Mutations in an antibody Fv against a phage tail fibre protein

The target is a phage tail fibre protein N-terminal domain-containing protein, and the sequence used may represent a single domain of it. The binding site spans several strands and their adjoining loops, mixing charged residues with nonpolar ones.

Target sequence: MANAVTTDIARQKMCKARAGDITLPTIVGMVFGDGGVGNDGTIIAPLSSDTALKNEVFRKDIENYVYPIPTTCRYSTTLLKNEAEGKNINEIGLIDSDGDLIAIKTFGNKYKDSDMEMVFQIDDEF

Starting Fv: VH: EVQLVESGGGLVKPGGSLRLSCAASGFAIDSKATHWVRQTPEKRLEWVATIFRPERVKYFPDSVKGRFTISRDNAKNSLYLQMNSLRAEDTAVYYCARVHDKIPNGPWSLMAVWGQGTTVTVSS VL: DIVMTQTPLSLSVTPGQPASISCKSSQRLLGIRGRNQLNWYLQKPGQSPQLLIYYGSNRASGVPDRFSGSGSGTDFTLKISRVEAEDVGVYYCMQGFTSPYTFGGGTKVEIK

Predicted structure:
Amino acid sequence: MANAVTTDIARQKMCKARAGDITLPTIVGMVFGDGGVGNDGTIIAPLSSDTALKNEVFRKDIENYVYPIPTTCRYSTTLLKNEAEGKNINEIGLIDSDGDLIAIKTFGNKYKDSDMEMVFQIDDEF
Amino acid sequence: EVQLVESGGGLVKPGGSLRLSCAASGFAIDSKATHWVRQTPEKRLEWVATIFRPERVKYFPDSVKGRFTISRDNAKNSLYLQMNSLRAEDTAVYYCARVHDKIPNGPWSLMAVWGQGTTVTVSS
Amino acid sequence: DIVMTQTPLSLSVTPGQPASISCKSSQRLLGIRGRNQLNWYLQKPGQSPQLLIYYGSNRASGVPDRFSGSGSGTDFTLKISRVEAEDVGVYYCMQGFTSPYTFGGGTKVEIK
């Protein structure tokens, strides 16, 4: 099972943008949630049809991006000490300027302590 | 053409409840994030709630968390703020607000279009 | 919470003269592509707030070019190159970088 997915809406937007019917919205934010792990501790694979995280608890602007290879854009942001404190982060996603969920990644619990900063990254792959 | 109209304000005693409404026209209420912002008698502006495109995604500051609830009714194209356990410090003019369609790639937290406001007074 | 500090609290300006309002944040507001998540609003007497500047320096539609925003990181400035009578009101900065979204305390601009 893949722990990451490009959403159906993201793919539809890319299709329309290539055809010239829209300008592709830019990635502007990252969303963080604690619903990516089930009660039994199993990491839940995201679905391409998902329009939201299972349980969003925080969101923040993207801080930077790089191209690790020409067809992948890696977006990063940092949760500061007082951000999402006390939460188990186990799902993240990319949000575009329309507010649509573009990519989702799930992983094992990462507890956000109030005395730490945590850097999160998610890839937009083409 | 995009318009927001608040209603439901009034006088209420401490500990009471009040439900504010915001009627939207010119856009679908679920097409963008929408917000409630209040202005105190001292003219300070305070953000009090946001509901995002996924309805279950709602944000509140600590000052109102657990007392206020935000919701929308897509059929009535309306946004609501349910205020419970009201305190004197909740006295304010309450505005609903959203992003402007003319600002492409604008942040979801941008409050470009505001209603006229509805006044809530919490007094013994 | 990000604290937004505006100075001055009030400003009395002769018509046609420039005005400058400072907004300082307790935390950097710089996002991707150089976008500062800092907005400026004007509330004219008896009206709701109206957006003037977004992303630190972008004028909203219909805002005259005598209004300009500048600054980066934690220090931001709104300038009015030639104050006119319709510019009277209270100016607020606002950070949209992270919740809780917070406003400055306001700067009242009056005509001498």

All structures and outcomes here are computed, and none has been confirmed by experiment. Binder residues are labelled heavy or light and are numbered sequentially along each chain, not by an antibody convention. Each round mutates the running best and is compared with it.

In the starting model, target residues E56 to Y65 run through the site and meet CDR-H2, CDR-H3, CDR-L1 and CDR-L3. The binder also reaches the target segments around T26, A52 and D98.

Round 1. Heavy R53K yields a binder predicted to grip the target more firmly than the starting design. In CDR-H2, both arginine and lysine hydrogen-bond to the backbone of target D98, rest against target G99 and form a salt bridge with target D100. A positive charge suits this acidic loop, but the unchanged contacts do not explain why lysine is preferred. The variant becomes the running best.

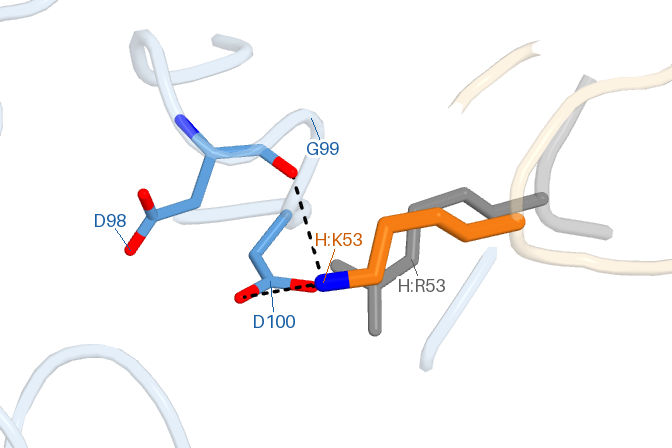
Heavy R53K beside target D98, G99 and D100, with the old side chain in gray, the new one in orange and target residues in blue. Each close-up shows one of several predicted models, with close polar atoms joined by dashes; a bond that most other predictions lack is treated as absent in the text.

Round 2. Predicted affinity after heavy F52I stands far below that of the running best. The CDR-H2 phenylalanine lies against target R59, where an aromatic face can offer both packing and a cation–π interaction. Isoleucine has no such face, although the variant cannot be placed reliably enough to show what it does instead. Heavy F52 stays.

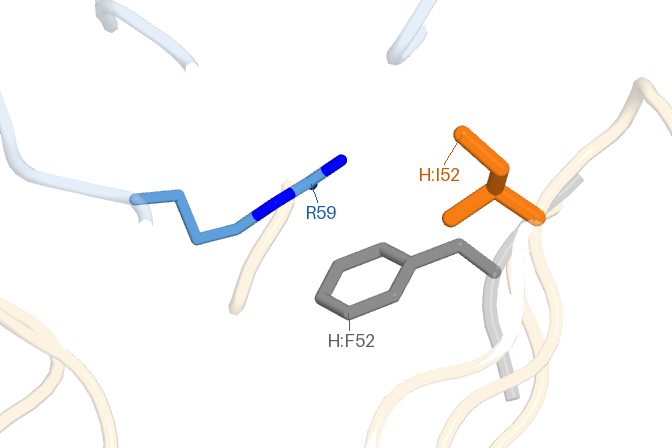
Heavy F52I with target R59.

Round 3. The heavy F52L variant's computed affinity sinks far below that of the running best. Leucine still contacts target R59, while heavy N105 loses a hydrogen bond to target T26. With both aliphatic replacements faring so poorly, hydrophobicity alone seems insufficient, and the flat ring is probably what suits the arginine. The mutation is dropped.

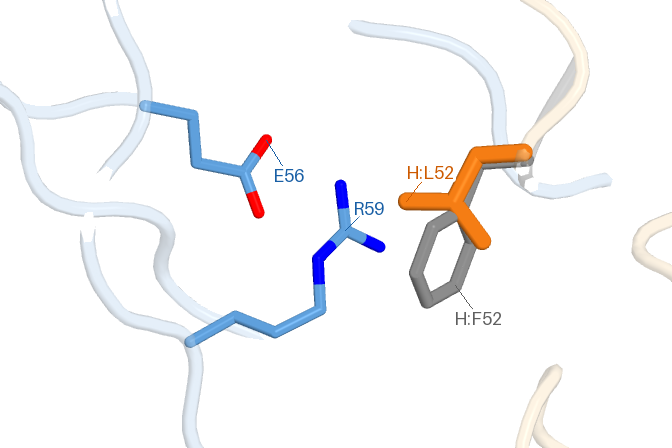
Heavy F52L with target E56 and R59.

Round 4. Heavy Y59F is expected to leave the strength of the complex about unchanged. This CDR-H2 tyrosine lies along target E56, F58 and R59, hydrogen-bonding to the first and to the backbone of the other two. Phenylalanine gives up those bonds, but keeps the packing and extends it to target V57. The hydroxyl thus appears to bring little net benefit, perhaps because its bonds only repay the cost of leaving water. The running best keeps tyrosine.

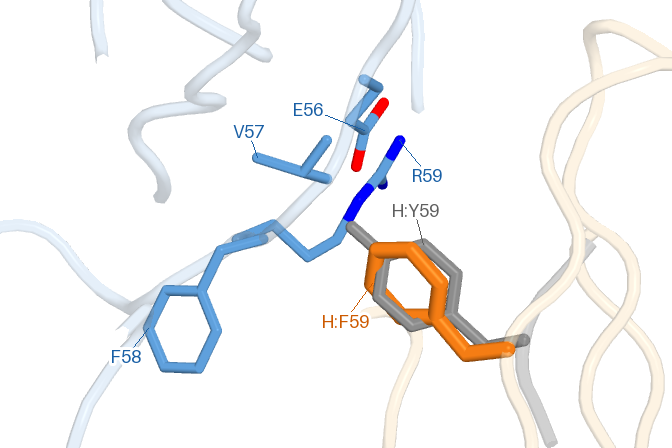
Heavy Y59F with target E56, V57, F58 and R59.

Round 5. If heavy P54F is engineered into this binder, the target is predicted to find it a far looser partner. The proline sits against target A52, and the modelled position of the variant is too uncertain to assign new contacts. Proline may hold CDR-H2 in shape, or a phenyl ring may be too bulky for this spot. Heavy P54 is retained.

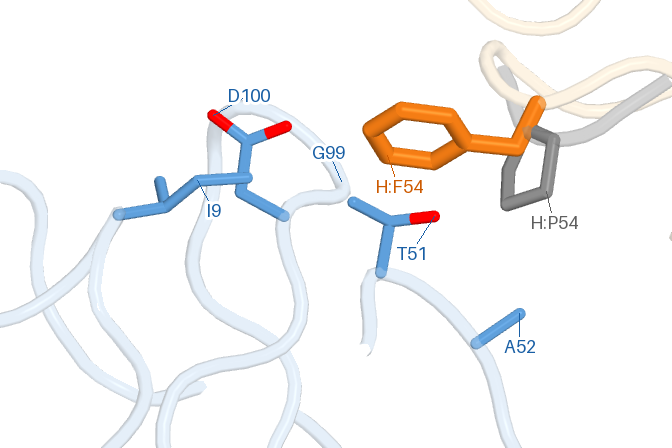
Heavy P54F with target I9, T51, A52, G99 and D100.

Round 6. Light Q37S gives a binder modelled to hold the target more firmly than the running best. The CDR-L1 glutamine presses against target D61 and hydrogen-bonds to it, whereas serine keeps only the bond. Target D61 gains a hydrogen bond from heavy W108 and a backbone-to-backbone bond with light F97. Heavy W108 also reaches target V31, while heavy N105 loses its packing against target S97. The gain may come from neighbouring loops settling more closely around the aspartate. The mutation is carried forward.

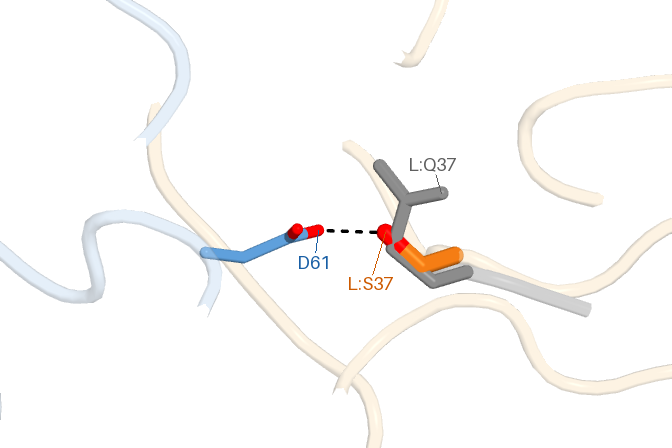
Light Q37S with target D61.

Round 7. Computed affinity after heavy P107S stands roughly level with that of the running best. The CDR-H3 proline has no persistent contact with the target, and serine adds a hydrogen bond to target D61. However, heavy W108 loses its own bond to that aspartate and its contact with target V31, and heavy N105 loses a bond to target S97. The gains and losses plausibly cancel, and the running best is unchanged.

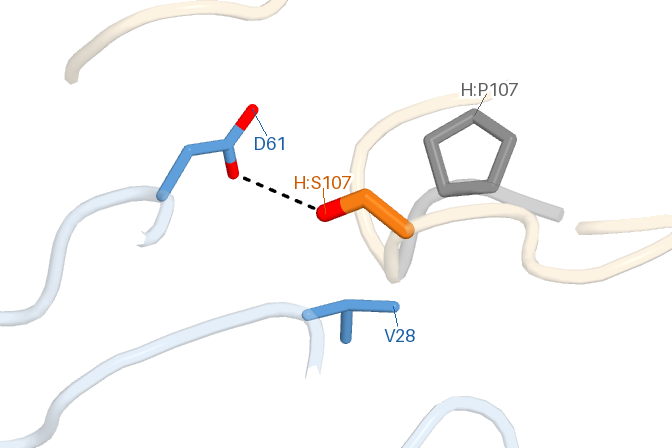
Heavy P107S with target V28 and D61.

Round 8. The heavy Y59D/light T98L variant's predicted affinity falls far below that of the running best. Aspartate makes none of the tyrosine's steady contacts with target E56 to R59. In CDR-L3, leucine trades threonine's hydrogen bond to the backbone of target R59 for packing against target K60 and E83. Elsewhere, heavy K32 and K53 gain contacts with target S97 and D100, respectively, while heavy N105 and W108 lose some of theirs. Removing the ring and placing a negative charge near target E56 is a likely cause, but neither mutation is tested alone. Both are dropped.

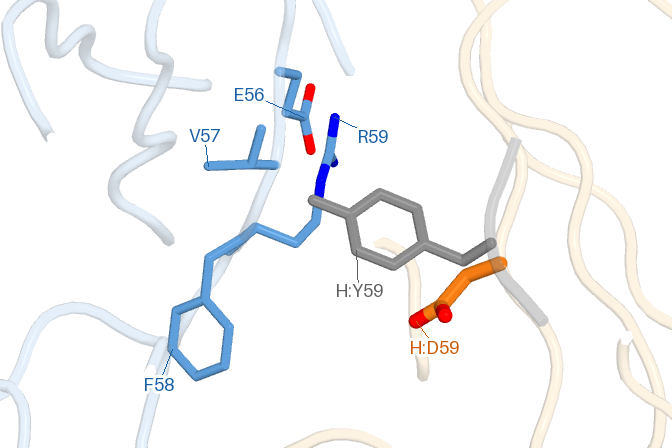
Heavy Y59D with target E56, V57, F58 and R59.

Round 9. Light G31H is expected to weaken the complex. The CDR-L1 glycine only grazes target I62 and E63, whereas histidine lies against target D61 and I62 and hydrogen-bonds to the latter's backbone. In exchange, heavy W108 loses its contact with target V31 and its bond to target D61, and light R33 no longer rests on target T26. A large side chain here may displace more useful interactions than it adds. Glycine stays.

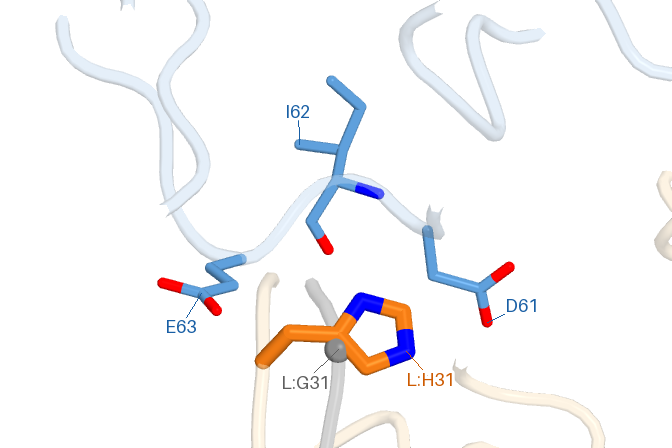
Light G31H with target D61, I62 and E63.

Round 10. With heavy R56W built in, the binder is predicted to be a looser partner for the target. The CDR-H2 arginine donates a hydrogen bond to the backbone of target L53, which tryptophan replaces with packing against target A52. This stretch of backbone seems better served by a flexible, positively charged donor than by a rigid ring. The mutation is not kept.

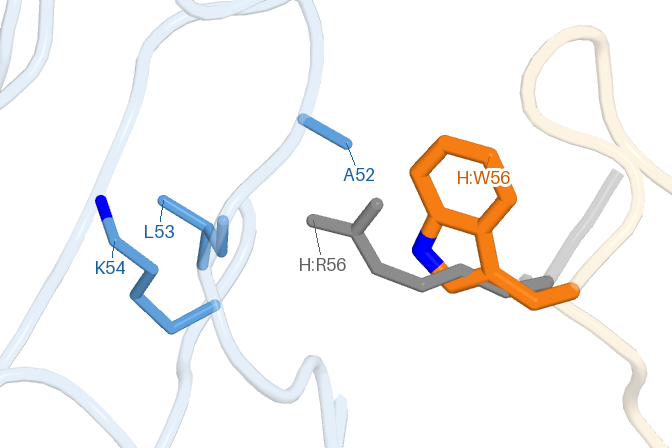
Heavy R56W with target A52, L53 and K54.

Round 11. Heavy G106A/P107S yields a binder expected to grip the target more firmly than the running best. Alanine, like glycine, only brushes target V28 and S97, and serine again hydrogen-bonds to target D61. Heavy K53 gains packing against target D100, and light T98 gains a bond to target E83. Heavy N105 loses bonds to target S97 and the backbone of target T26, and heavy W108 loses contact with target V31. Since heavy P107S alone made little difference in round 7, the alanine appears necessary for the gain, by itself or together with serine. It may restrain a loop that would otherwise be flexible. Both mutations are carried forward.

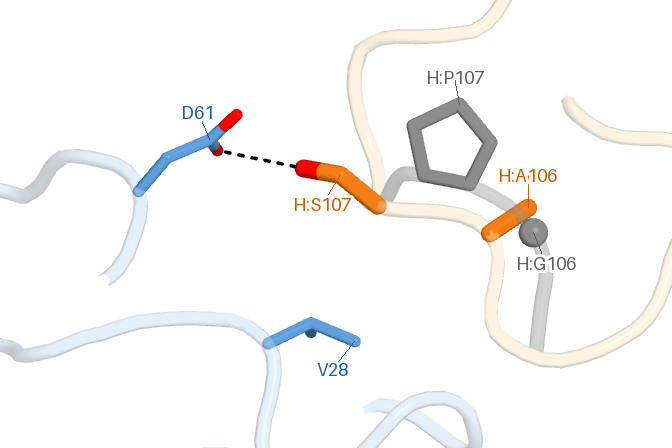
Heavy G106A/P107S with target V28 and D61.

Round 12. Modelled affinity after light S37R is about level with that of the running best. The serine is by now only marginally in contact with target D61, whereas arginine lies against it and forms a salt bridge. Heavy N105 also regains its bond to the backbone of target T26. The cost of desolvating and ordering arginine may offset these additions. Its tolerance also suggests that small size alone does not explain round 6. Serine remains.

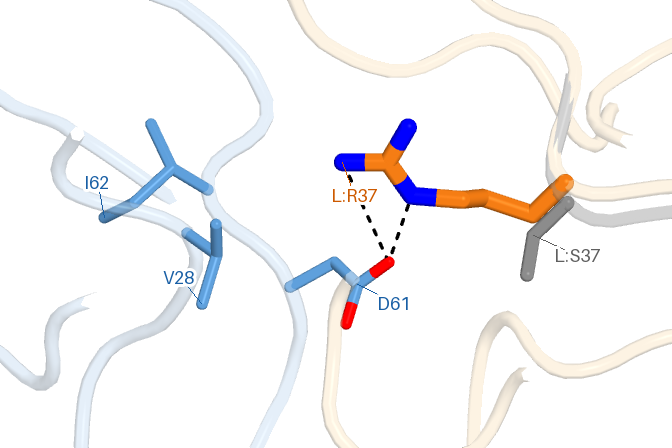
Light S37R with target V28, D61 and I62.

Round 13. The heavy H100D variant's predicted affinity stays close to that of the running best. Neither histidine nor aspartate makes a lasting target contact from this CDR-H3 position, which probably explains why the added negative charge matters little. The mutation is not adopted.

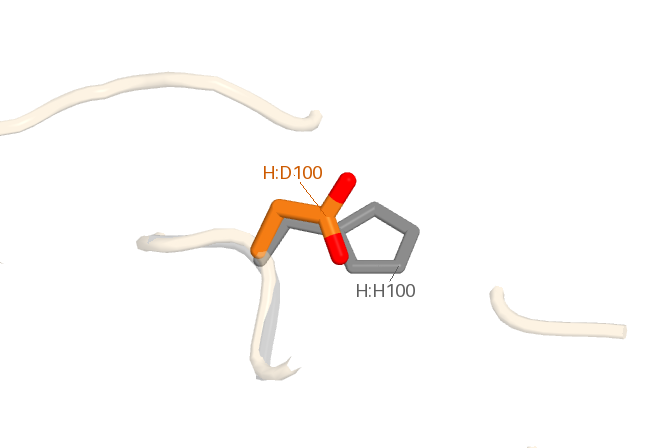
Heavy H100D, with no target residue near enough to be drawn.

Round 14. Heavy N105E/light I32F is expected to weaken the complex with the target. The CDR-H3 asparagine hydrogen-bonds to target T26 and rests against it, while glutamate only skims target T26, V28 and S97. In CDR-L1, phenylalanine preserves isoleucine's packing against target I62 and Y65 and adds a backbone-to-backbone bond with the former. Heavy S107 gains contact with target V28, and light S37 bonds to target D61 again. The lost hold on target T26 is a plausible cause, although the effects of the two mutations cannot be separated. Neither is kept.

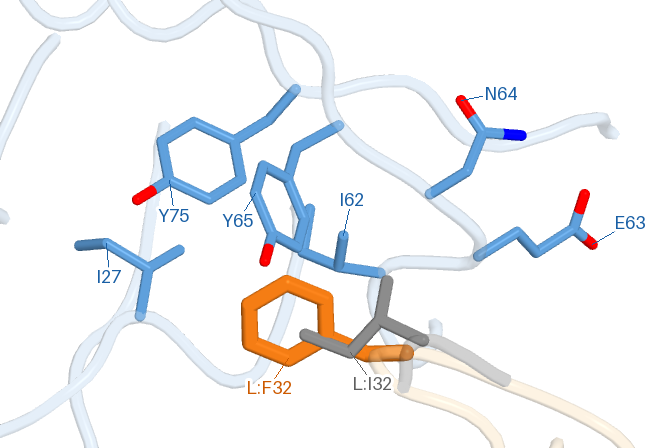
Light I32F with target I27, I62, E63, N64, Y65 and Y75.

Round 15. If light P100L is engineered into this binder, the target is predicted to find it a tighter partner. Neither residue at this CDR-L3 position touches the target consistently, but contacts shift elsewhere. Heavy Y59 gains packing against target V57 and loses its packing and backbone bond with target R59. Heavy N105 recovers its bond to the backbone of target T26, and light S37 replaces heavy S107 in bonding to target D61. These exchanges do not clearly explain the gain, which may be an indirect effect of loop shape or of packing between the chains. The mutation is carried forward.

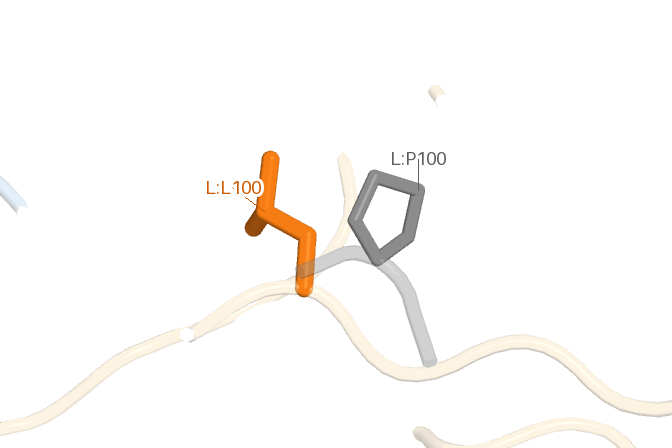
Light P100L, with no target residue near enough to be drawn.

Round 16. Light L30V gives a binder modelled to hold the target about as firmly as the running best. Both side chains make only glancing contact with target E63 from CDR-L1, so shortening the leucine apparently removes little of value. Leucine stays.

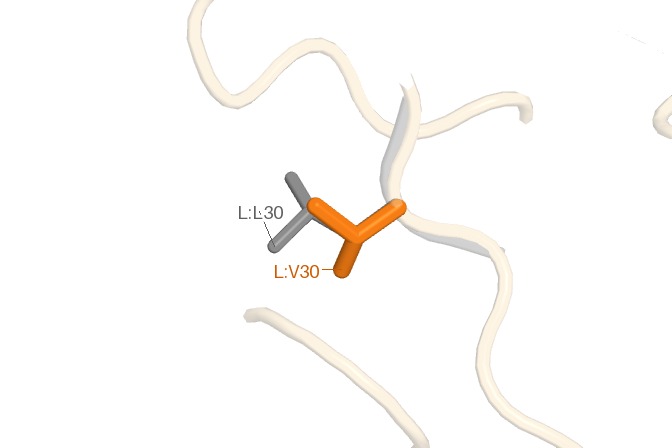
Light L30V, with no target residue near enough to be drawn.

Round 17. Predicted affinity after heavy R56K stands about level with that of the running best. Lysine keeps the hydrogen bond to the backbone of target L53 and adds one to the backbone of target K54. Together with round 10, this suggests that either long, positively charged donor suits the position. Arginine is retained.

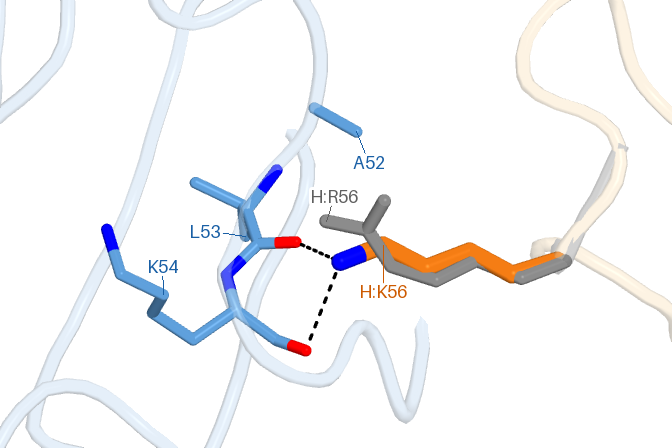
Heavy R56K with target A52, L53 and K54.

The best design overall is the round 15 variant, which carries heavy R53K/G106A/P107S and light Q37S/P100L. Its predicted binding is far stronger than that of the starting design, and its interface is modelled with confidence.

Final Fv: VH: EVQLVESGGGLVKPGGSLRLSCAASGFAIDSKATHWVRQTPEKRLEWVATIFKPERVKYFPDSVKGRFTISRDNAKNSLYLQMNSLRAEDTAVYYCARVHDKIPNASWSLMAVWGQGTTVTVSS VL: DIVMTQTPLSLSVTPGQPASISCKSSQRLLGIRGRNSLNWYLQKPGQSPQLLIYYGSNRASGVPDRFSGSGSGTDFTLKISRVEAEDVGVYYCMQGFTSLYTFGGGTKVEIK

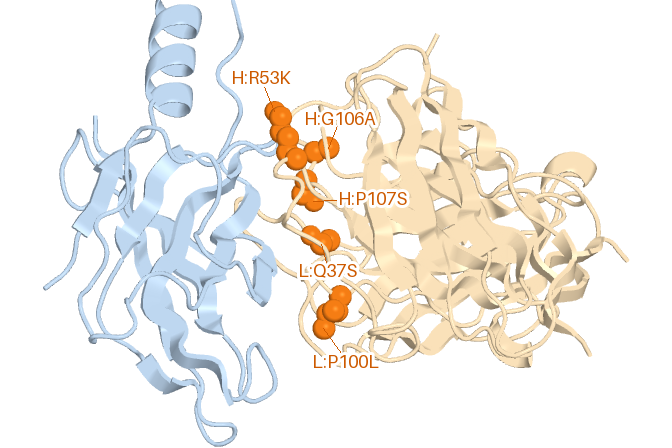
The whole final complex, with the target in pale blue, the binder in pale orange and side chains that differ from the start as orange spheres.

The predictions favor a binder that covers target E56 to Y65 with aromatic and other nonpolar side chains and offers hydrogen-bond donors to the loops around it. The clearest preferences lie in CDR-H2: phenylalanine at heavy 52 against target R59, lysine at heavy 53 beside target D98 and D100, and proline at heavy 54 against target A52. Heavy 56 accepts arginine or lysine for the backbone of target L53, and heavy 59 accepts tyrosine or phenylalanine.

At target D61, serine at light 37 is favored over glutamine, and arginine does about as well as serine. Alanine with serine at heavy 106 and 107, and leucine at light 100, are favored despite limited direct contact. Heavy W108 on target V28, G29, R59 and K60, light F97 around target D61, and light I32 along target I62 to Y65 supply broad packing, while heavy N105 bonds to target T26. None of these is varied alone, so their importance is inferred from contacts.

The predictions disfavor isoleucine or leucine at heavy 52 and bulky rings at heavy 54, heavy 56 and light 31. Acidic residues at heavy 59 and 105 are also suspect, although that evidence comes only from paired mutations. An added hydrogen bond or salt bridge often brings no predicted gain, so each new contact is best weighed against those it displaces.